User: Which surface of the target, ornithine carbamoyltransferase, does this antibody Fv cover?

Target: MDCVMCGLANGVEPDAVYFADDDIVAVTPLRKMSRVHYVLLPREHIDDLPTLLRDHPKLAAKIMQRAAEIATERKIDATGYRLVWNFGPDTKQRIPHPHLHLLGGQRMTDTLA

Starting Fv: VH: QVQLVQSGAEVKKPGASVKVSCKASGYTFTFFNIHWVRQAPGQGLEWMGYINPQNGETKYNEKFKGKATMTSDTSASTAYMELSSLRSDDTAVYYCARKGDKVPYLAYWGQGTTVTVSS VL: DIVMTQSPSTLSASVGDRVTITCKASQSINANLAWYQQKPGKAPKLLISDVSELLSGVPSRFSGSGSGTEFTLTISSLQPDDFATYFCQQNYVVPLTFGQGTKLEIK

The two are predicted to dock like this:
């Protein structure tokens, strides 16, 4: 209830779900920032990105691996994609539950920030 | 195969209400929102909102708040949209629709329900 | 609300012609645009997802392009089955909005 990402992982926005397994959910955000844009997150509630990386390193790797598999499925593996994790207020992060952006399917700018 | 089958045409007088049904088949009903889209005669398409059949939550286009009420019955795999206090400018075809399985746009549509409001 | 404006409103063309329909958004929608075809008395049919991705079963003579605020639907060699009304639709922000439509008529 208090974690929006846990809600997404558990089907409160069914139109958004692209992929789900026991560990990972990938959702399509409403405000896509590229033609192919997914947000991948653990189904398990995890407090923040540092906690995911410190205490769940295999899951962090699995999330990135799943993103690469989705990139192949969406045929953006040859043209390229970005994987972006945001942490902290300078990134405009509003939700601490860790989530990975997969972005691609169009020419992107060099601007990282 | 995904199908959305809507109730038949309705003729109503101003001030009445109407409830349009949309029966879904060929998929797990609670896994997708049901969207409603209207099309007035000779006009374009207007998105009205959606309902999440899993939990009954709705999102309305502000234009239709207070006019439209969206509900669902999961045991019947059926979504409903009720229009209240009908006026002649509510005359339109009303569609239910569902997003595609891996496509974020409306890929499956009902056949439409014509609602005619005339004095 | 994001206003989607199509041009032209009506287009007359002959079988075999190349036609282009444009859709302009009142603000950037990145690549969050779909195209629909609608024939009289029928529900809309989704043709193109995310600017340029044809749905299964859509003939290759249909193509889409654009980004930001300007988008086009092109039919490379018009066939009799293509005479219909075409709508663009953005899904960048709620409320979802459609263009007013472009009616493609036989000349």
């Amino acid at each position: 209830m208090d974690c929006v990402m846990c809600g997404l992982a558990n089907g409160v926005e069914p139109d958004a779900v692209y992929f789900a397994d026991d560990d990972i959910v990938a959702v399509t955000p409403l405000r896509k920032m590229s033609r192919v844009h997914y947000v991948l997150l653990p189904r398990e509630h995890i407090d923040d990105l540092p906690t995911l990386l410190r205490d769940h390193p295999k899951l962090a790797a699995k999330i990135m691996q799943r993103a690469a598999e989705i990139a192949t499925e969406r045929k953006i593996d040859a043209t390229g994609y970005r994987l972006v994790w945001n942490f902290g207020p300078d990134t405009k992060q509003r939700i601490p539950h860790p989530h990975l952006h997969l972005l691609g399917g169009q020419r992107m700018t060099d601007t990282l920030a | 195969q995904v199908q959305l089958v809507q109730s038949g045409a309705e003729v109503k007088k101003p001030g009445a209400s109407v409830k349009v049904s949309c029966k879904a088949s060929g998929y797990t009903f609670t896994f997708f929102n049901i969207h409603w889209v209207r099309q007035a005669p000779g006009q374009g398409l207007e998105w009205m909102g959606y309902i999440n059949p899993q939990n009954g939550e709705t999102k309305y286009n502000e234009k239709f708040k207070g006019k439209a009420t969206m509900t669902s019955d999961t045991s019947a795999s059926t979504a409903y949209m009720e229009l209240s206090s009908l006026r002649s400018d509510d005359t339109a075809v009303y569609y239910c629709a569902r997003k595609g399985d891996k496509v974020p746009y409306l890929a499956y549509w009902g056949q439409g329900t014509t609602v005619t409001v005339s004095s | 609300d994001i206003v989607m404006t199509q041009s032209p409103s009506t287009l007359s063309a002959s079988v075999g012609d190349r036609v282009t329909i444009t859709c302009k958004a009142s603000q950037s929608i990145n690549a969050n645009l779909a195209w629909y075809q609608q024939k009289p008395g029928k529900a809309p049919k989704l043709l193109i997802s995310d600017v340029s991705e044809l749905l299964s079963g859509v003939p290759s003579r249909f193509s889409g392009s654009g980004s930001g605020t300007e988008f086009t639907l092109t039919i490379s060699s018009l066939q009799p089955d293509d005479f219909a009304t075409y709508f663009c639709q953005q899904n960048y922000v709620v409320p979802l909005t459609f263009g007013q439509g472009t009616k493609l008529e036989i000349k």

Advisor: It covers two neighbouring patches, made largely of loops. With each chain numbered sequentially, the heavy-chain CDRs sit over target G11 to Y18, including the acidic D15, and reach E73. The light-chain CDRs face target L30 and the basic R31, K32, R35 and R74. All structures and outcomes here are computed predictions, with no binding measured. Each mutant is built on and compared with the reference, the best design so far.

User: What does light-chain V94Y/L96F do?

Advisor: This mutant ranks higher and becomes the reference. In CDR-L3, Y94 lies against target L30 as valine does, while F96 reaches L30 from a position with no steady contact before. Fuller burial of that leucine may outweigh the loss of the salt bridge from heavy-chain K102 to target E73, though neither mutation can be credited alone.

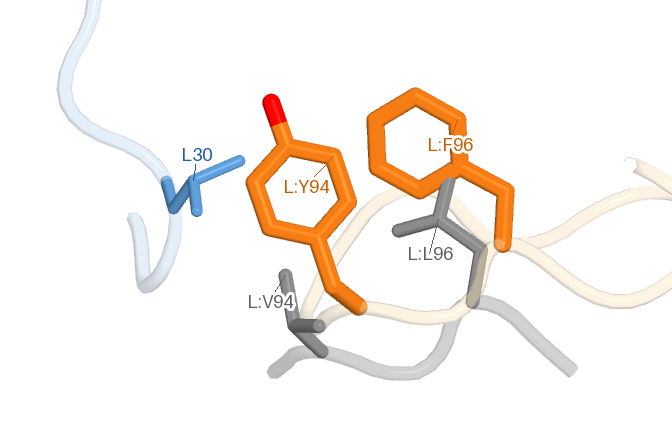
Light-chain V94Y/L96F beside target L30, with old side chains gray, new ones orange and the target's residues blue. Here and below, any dashes link polar atoms that lie close in one sampled model; the discussion ignores those that don't recur across predictions.

User: What about light-chain Y92F?

Advisor: Predicted affinity is about the same, so Y92 stays. Either ring rests against target R31, which suggests that the tyrosine hydroxyl adds little.

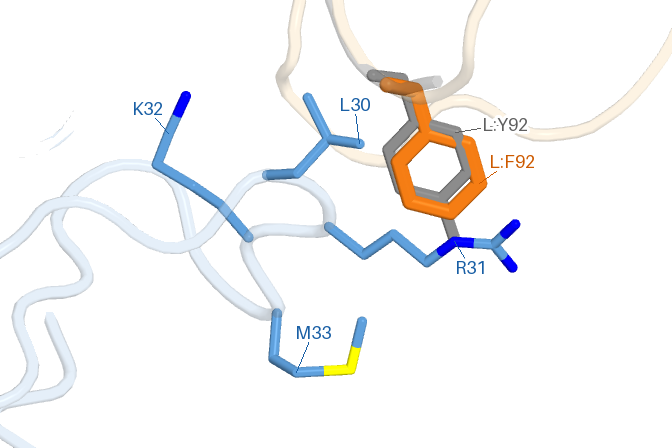
Light-chain Y92F with target L30, R31, K32 and M33.

User: And light-chain N32Q, in CDR-L1?

Advisor: It ranks about level, and the reference is unchanged. The longer amide still touches target K32 and adds a hydrogen bond to the L30 backbone. Elsewhere, gains and losses may cancel: for example, heavy-chain K102 recovers its salt bridge to target E73, while light-chain E53 loses its own to target R35.

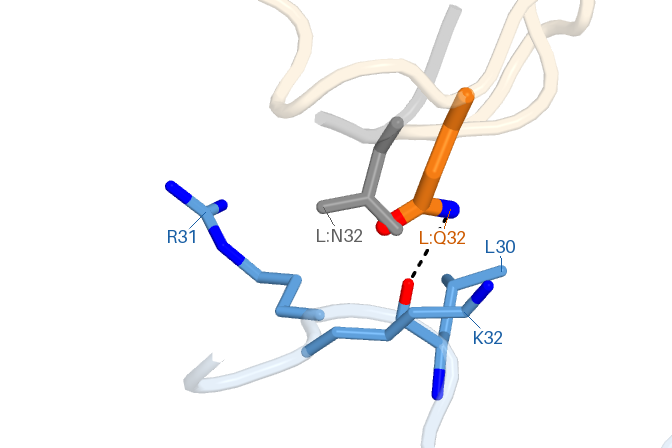
Light-chain N32Q with target L30, R31 and K32.

User: How does heavy-chain N33V fare?

Advisor: It is less likely to bind, by the model. Valine keeps this CDR-H1 position against target P14 and D15, and its backbone still hydrogen-bonds to D15. It cannot replace the asparagine side chain's hydrogen bond to D15, which is the probable cost.

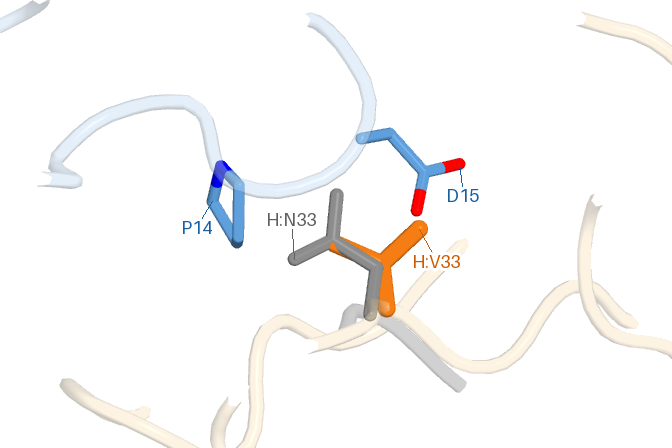
Heavy-chain N33V with target P14 and D15.

User: What happens with light-chain D50E?

Advisor: Predicted affinity falls. In CDR-L2, aspartate pairs with target K32 and lies against R35. Glutamate keeps the K32 salt bridge and adds one to R74, but leaves R35. Heavy-chain K102 also trades its hydrogen bond to the target Y18 backbone for a salt bridge with E73. The shorter acid may simply fit better.

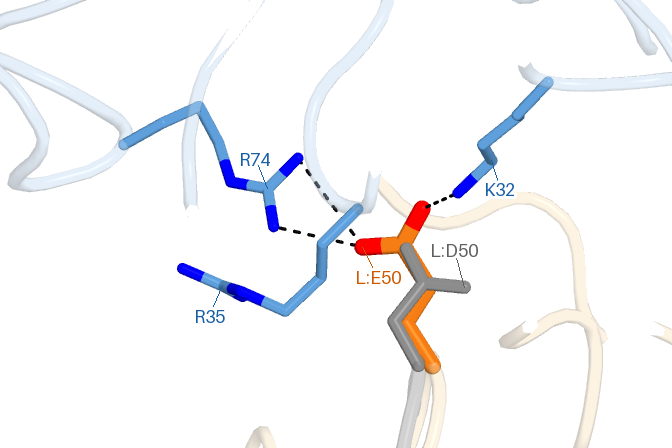
Light-chain D50E with target K32, R35 and R74.

User: And heavy-chain F31Q?

Advisor: It ranks higher and is carried forward as the reference. Both side chains only graze target P14 from CDR-H1, so the contacts do not explain the gain. A polar residue may suit this peripheral spot better than a hydrophobic ring.

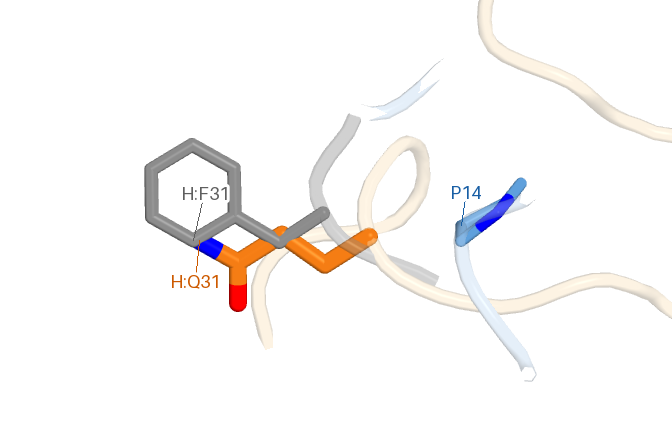
Heavy-chain F31Q near target P14.

User: What does heavy-chain N52F do in CDR-H2?

Advisor: The mutant ranks lower. Phenylalanine still meets target P14 but gives up asparagine's hydrogen bond to the V12 backbone. The backbone bond from heavy-chain N33 to target D15 also disappears, as do the hydrogen bonds from light-chain N32 to target K32, suggesting that the ring shifts how the Fv sits.

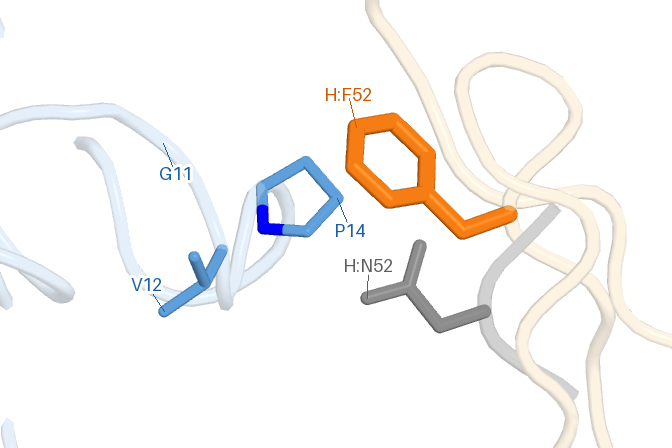
Heavy-chain N52F with target G11, V12 and P14.

User: How about heavy-chain F32K?

Advisor: Predicted affinity rises, making this the new reference. Phenylalanine only brushes target P14 and D15, and lysine just as lightly touches those and V17. Heavy-chain Q54 gains a hydrogen bond to the target G11 backbone and heavy-chain K102 regains target E73, although heavy-chain N33 slips off target P14. The benefit may be indirect, or may reflect positive charge near an acidic loop.

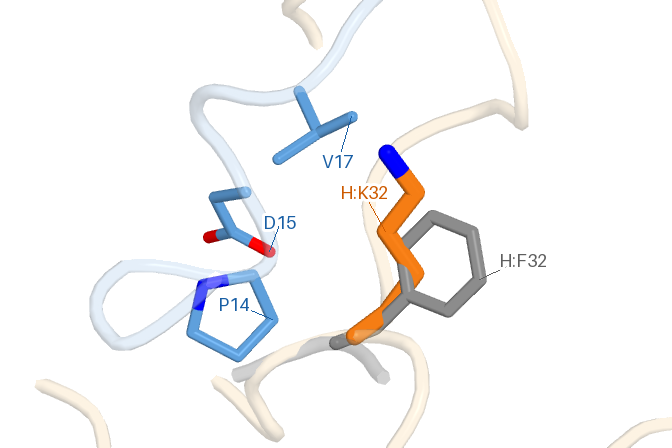
Heavy-chain F32K with target P14, D15 and V17.

User: What follows from heavy-chain N33L?

Advisor: By the model, it is less likely to bind. Leucine adds contact with target P14 but loses the side-chain hydrogen bond to D15. Heavy-chain Q54 also loses its bond to target G11, and light-chain F96 leaves target L30. As with valine, hydrophobic contact seems a poor substitute for the amide.

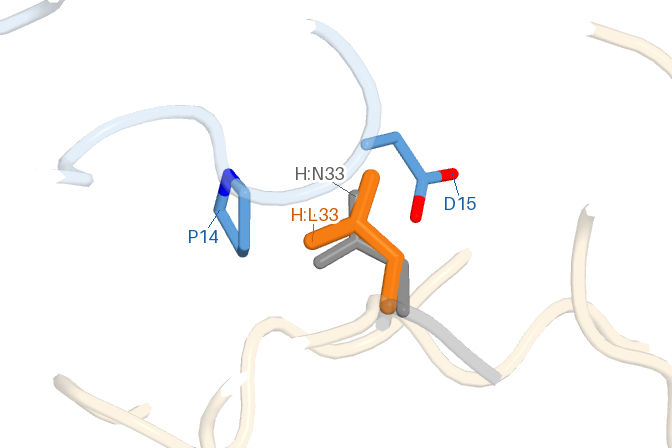
Heavy-chain N33L with target P14 and D15.

User: And heavy-chain Q54K/K99P?

Advisor: The pair ranks lower. Position 54 moves its hydrogen bond from the backbone of target G11 to that of N10, while proline in CDR-H3 touches target D15 as lysine does. Heavy-chain K32 gains bonds to the target backbone, but light-chain N32 loses its bonds to target K32. Removing a positive charge beside D15 could hurt, though the mutations' effects cannot be separated.

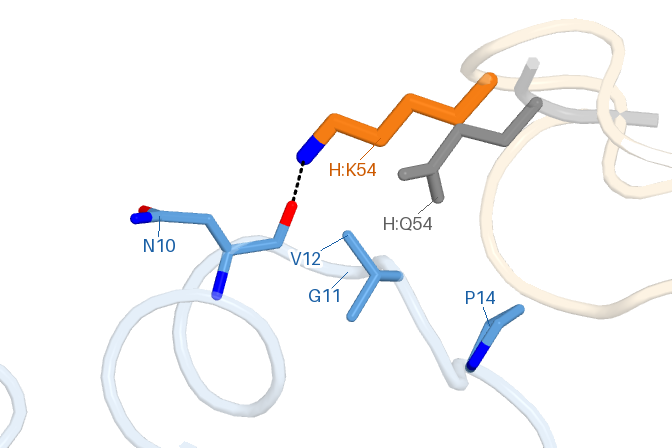
Heavy-chain Q54K with target N10, G11, V12 and P14.

User: What about heavy-chain N33I/K99Y?

Advisor: Predicted affinity falls sharply. Both new residues still lie against target D15, but isoleucine lacks the side-chain hydrogen bond and tyrosine lacks lysine's charge. Together they plausibly leave the carboxylate covered with too few polar partners. Each mutation's share is unknown.

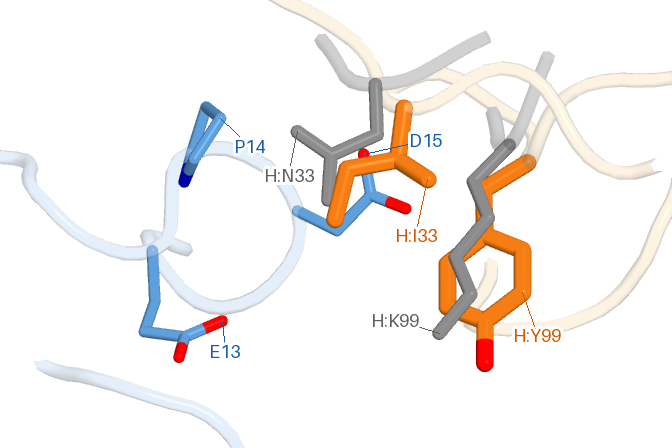
Heavy-chain N33I/K99Y with target E13, P14 and D15.

User: How does heavy-chain N33F compare with the reference?

Advisor: It ranks lower. The ring spreads across target E13, P14 and D15, and the backbone bond to D15 survives. The side-chain bond is again missing, along with the bond from heavy-chain Q54 to target G11, and broader contact apparently does not compensate.

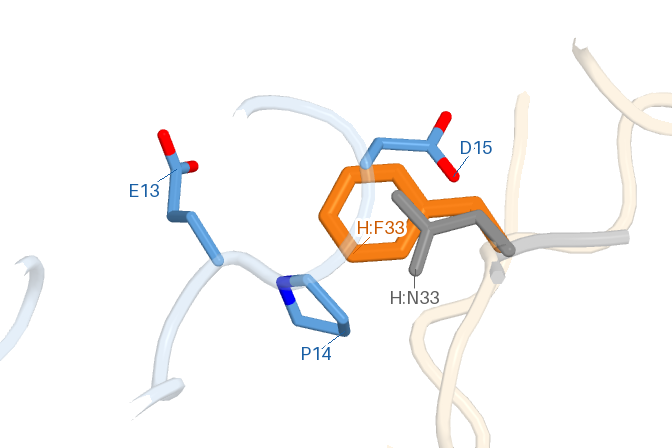
Heavy-chain N33F with target E13, P14 and D15.

User: What does light-chain D50I/Y92D do?

Advisor: This mutant is far less likely to bind, by the model. I50 touches target K32 and R35 but cannot form the K32 salt bridge. D92 gains a salt bridge with target R31, yet loses tyrosine's contact with M33 and the backbone-to-backbone bond with R31. New hydrogen bonds to target R35 elsewhere do not rescue it. Either mutation, or both, could be responsible.

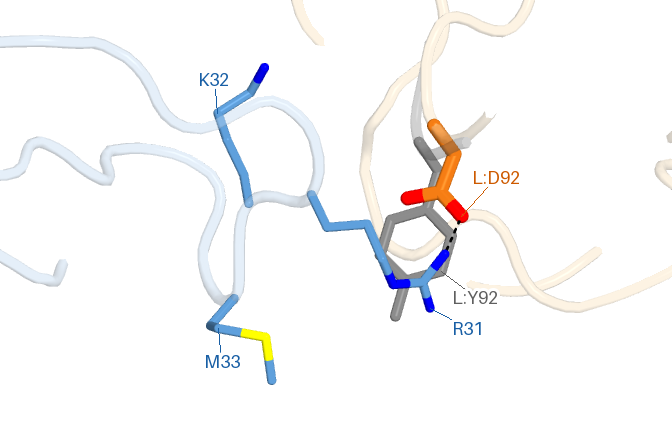
Light-chain Y92D with target R31, K32 and M33.

User: And light-chain Y92F on the present reference?

Advisor: Again the ranking hardly moves, and tyrosine is kept. Phenylalanine preserves contact with target R31 and M33, though the backbone bond to R31 is absent. The ring appears to matter more than that bond or the hydroxyl.

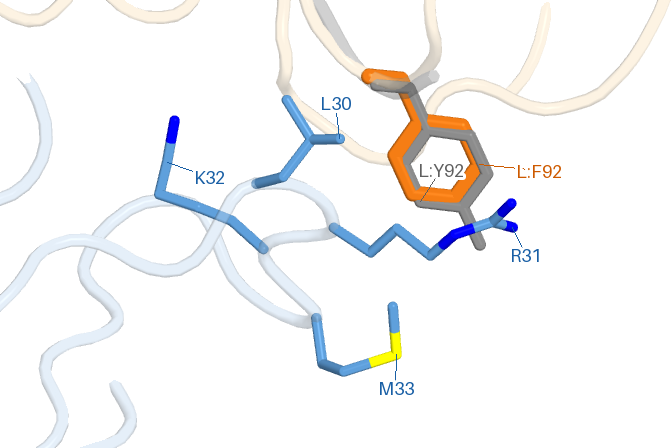
Light-chain Y92F beside target L30, R31, K32 and M33.

User: What about heavy-chain K102W?

Advisor: Predicted affinity falls. From CDR-H3, lysine lies along target Y18, hydrogen-bonds to its backbone and pairs with E73. Tryptophan retains only the packing on Y18, so the flexible, charged side chain probably suits this site better.

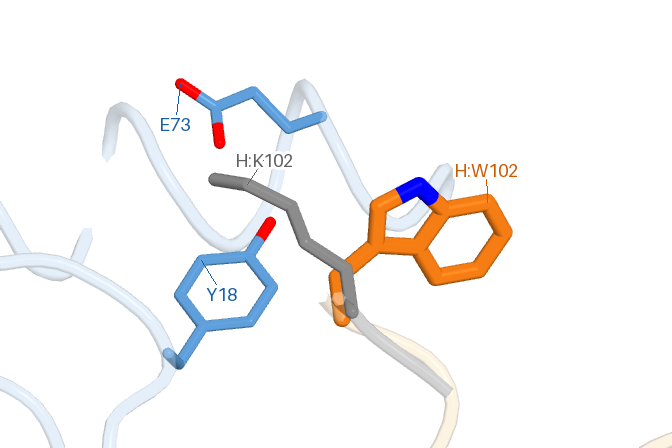
Heavy-chain K102W with target Y18 and E73.

User: And heavy-chain P104N?

Advisor: It ranks about the same, so proline stays. Proline skims target T28 and K32, whereas asparagine settles against T28, with no evident benefit from the closer contact.

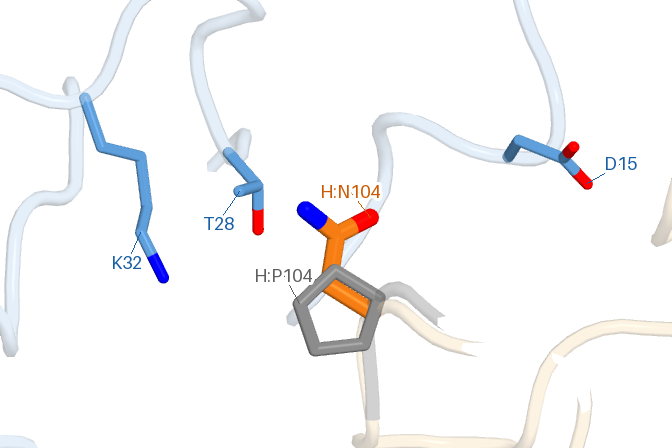
Heavy-chain P104N with target D15, T28 and K32.

User: Which design ranks highest overall?

Advisor: The one carrying heavy-chain F31Q/F32K and light-chain V94Y/L96F. It ranks far higher than the start, and its interface is predicted with confidence.

Final Fv: VH: QVQLVQSGAEVKKPGASVKVSCKASGYTFTQKNIHWVRQAPGQGLEWMGYINPQNGETKYNEKFKGKATMTSDTSASTAYMELSSLRSDDTAVYYCARKGDKVPYLAYWGQGTTVTVSS VL: DIVMTQSPSTLSASVGDRVTITCKASQSINANLAWYQQKPGKAPKLLISDVSELLSGVPSRFSGSGSGTEFTLTISSLQPDDFATYFCQQNYVYPFTFGQGTKLEIK

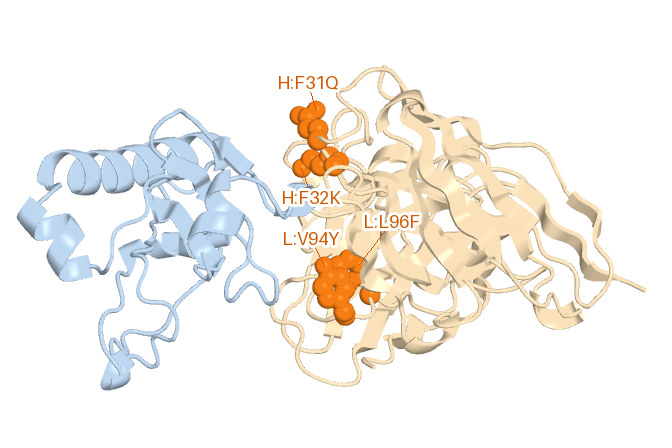
The whole final complex, with the target pale blue, the binder pale orange and side chains that differ from the start as orange spheres.

User: What does this target want from a binder?

Advisor: The predictions favor polar partners around target D15: heavy-chain N33 above all, alongside H35 and K99, whose individual roles are untested. They also favor heavy-chain N52 bonding to the target V12 backbone, heavy-chain K102 spanning target Y18 and E73, and glutamine and lysine over phenylalanine at heavy-chain 31 and 32.

On the light-chain side, they favor the short acid D50 against target K32, the aromatic pair Y94 and F96 over target L30, and either tyrosine or phenylalanine at 92 against target R31. They disfavor lengthening light-chain D50, and replacing hydrogen-bonding or salt-bridging side chains with hydrophobic ones, even where the replacement touches more of the target.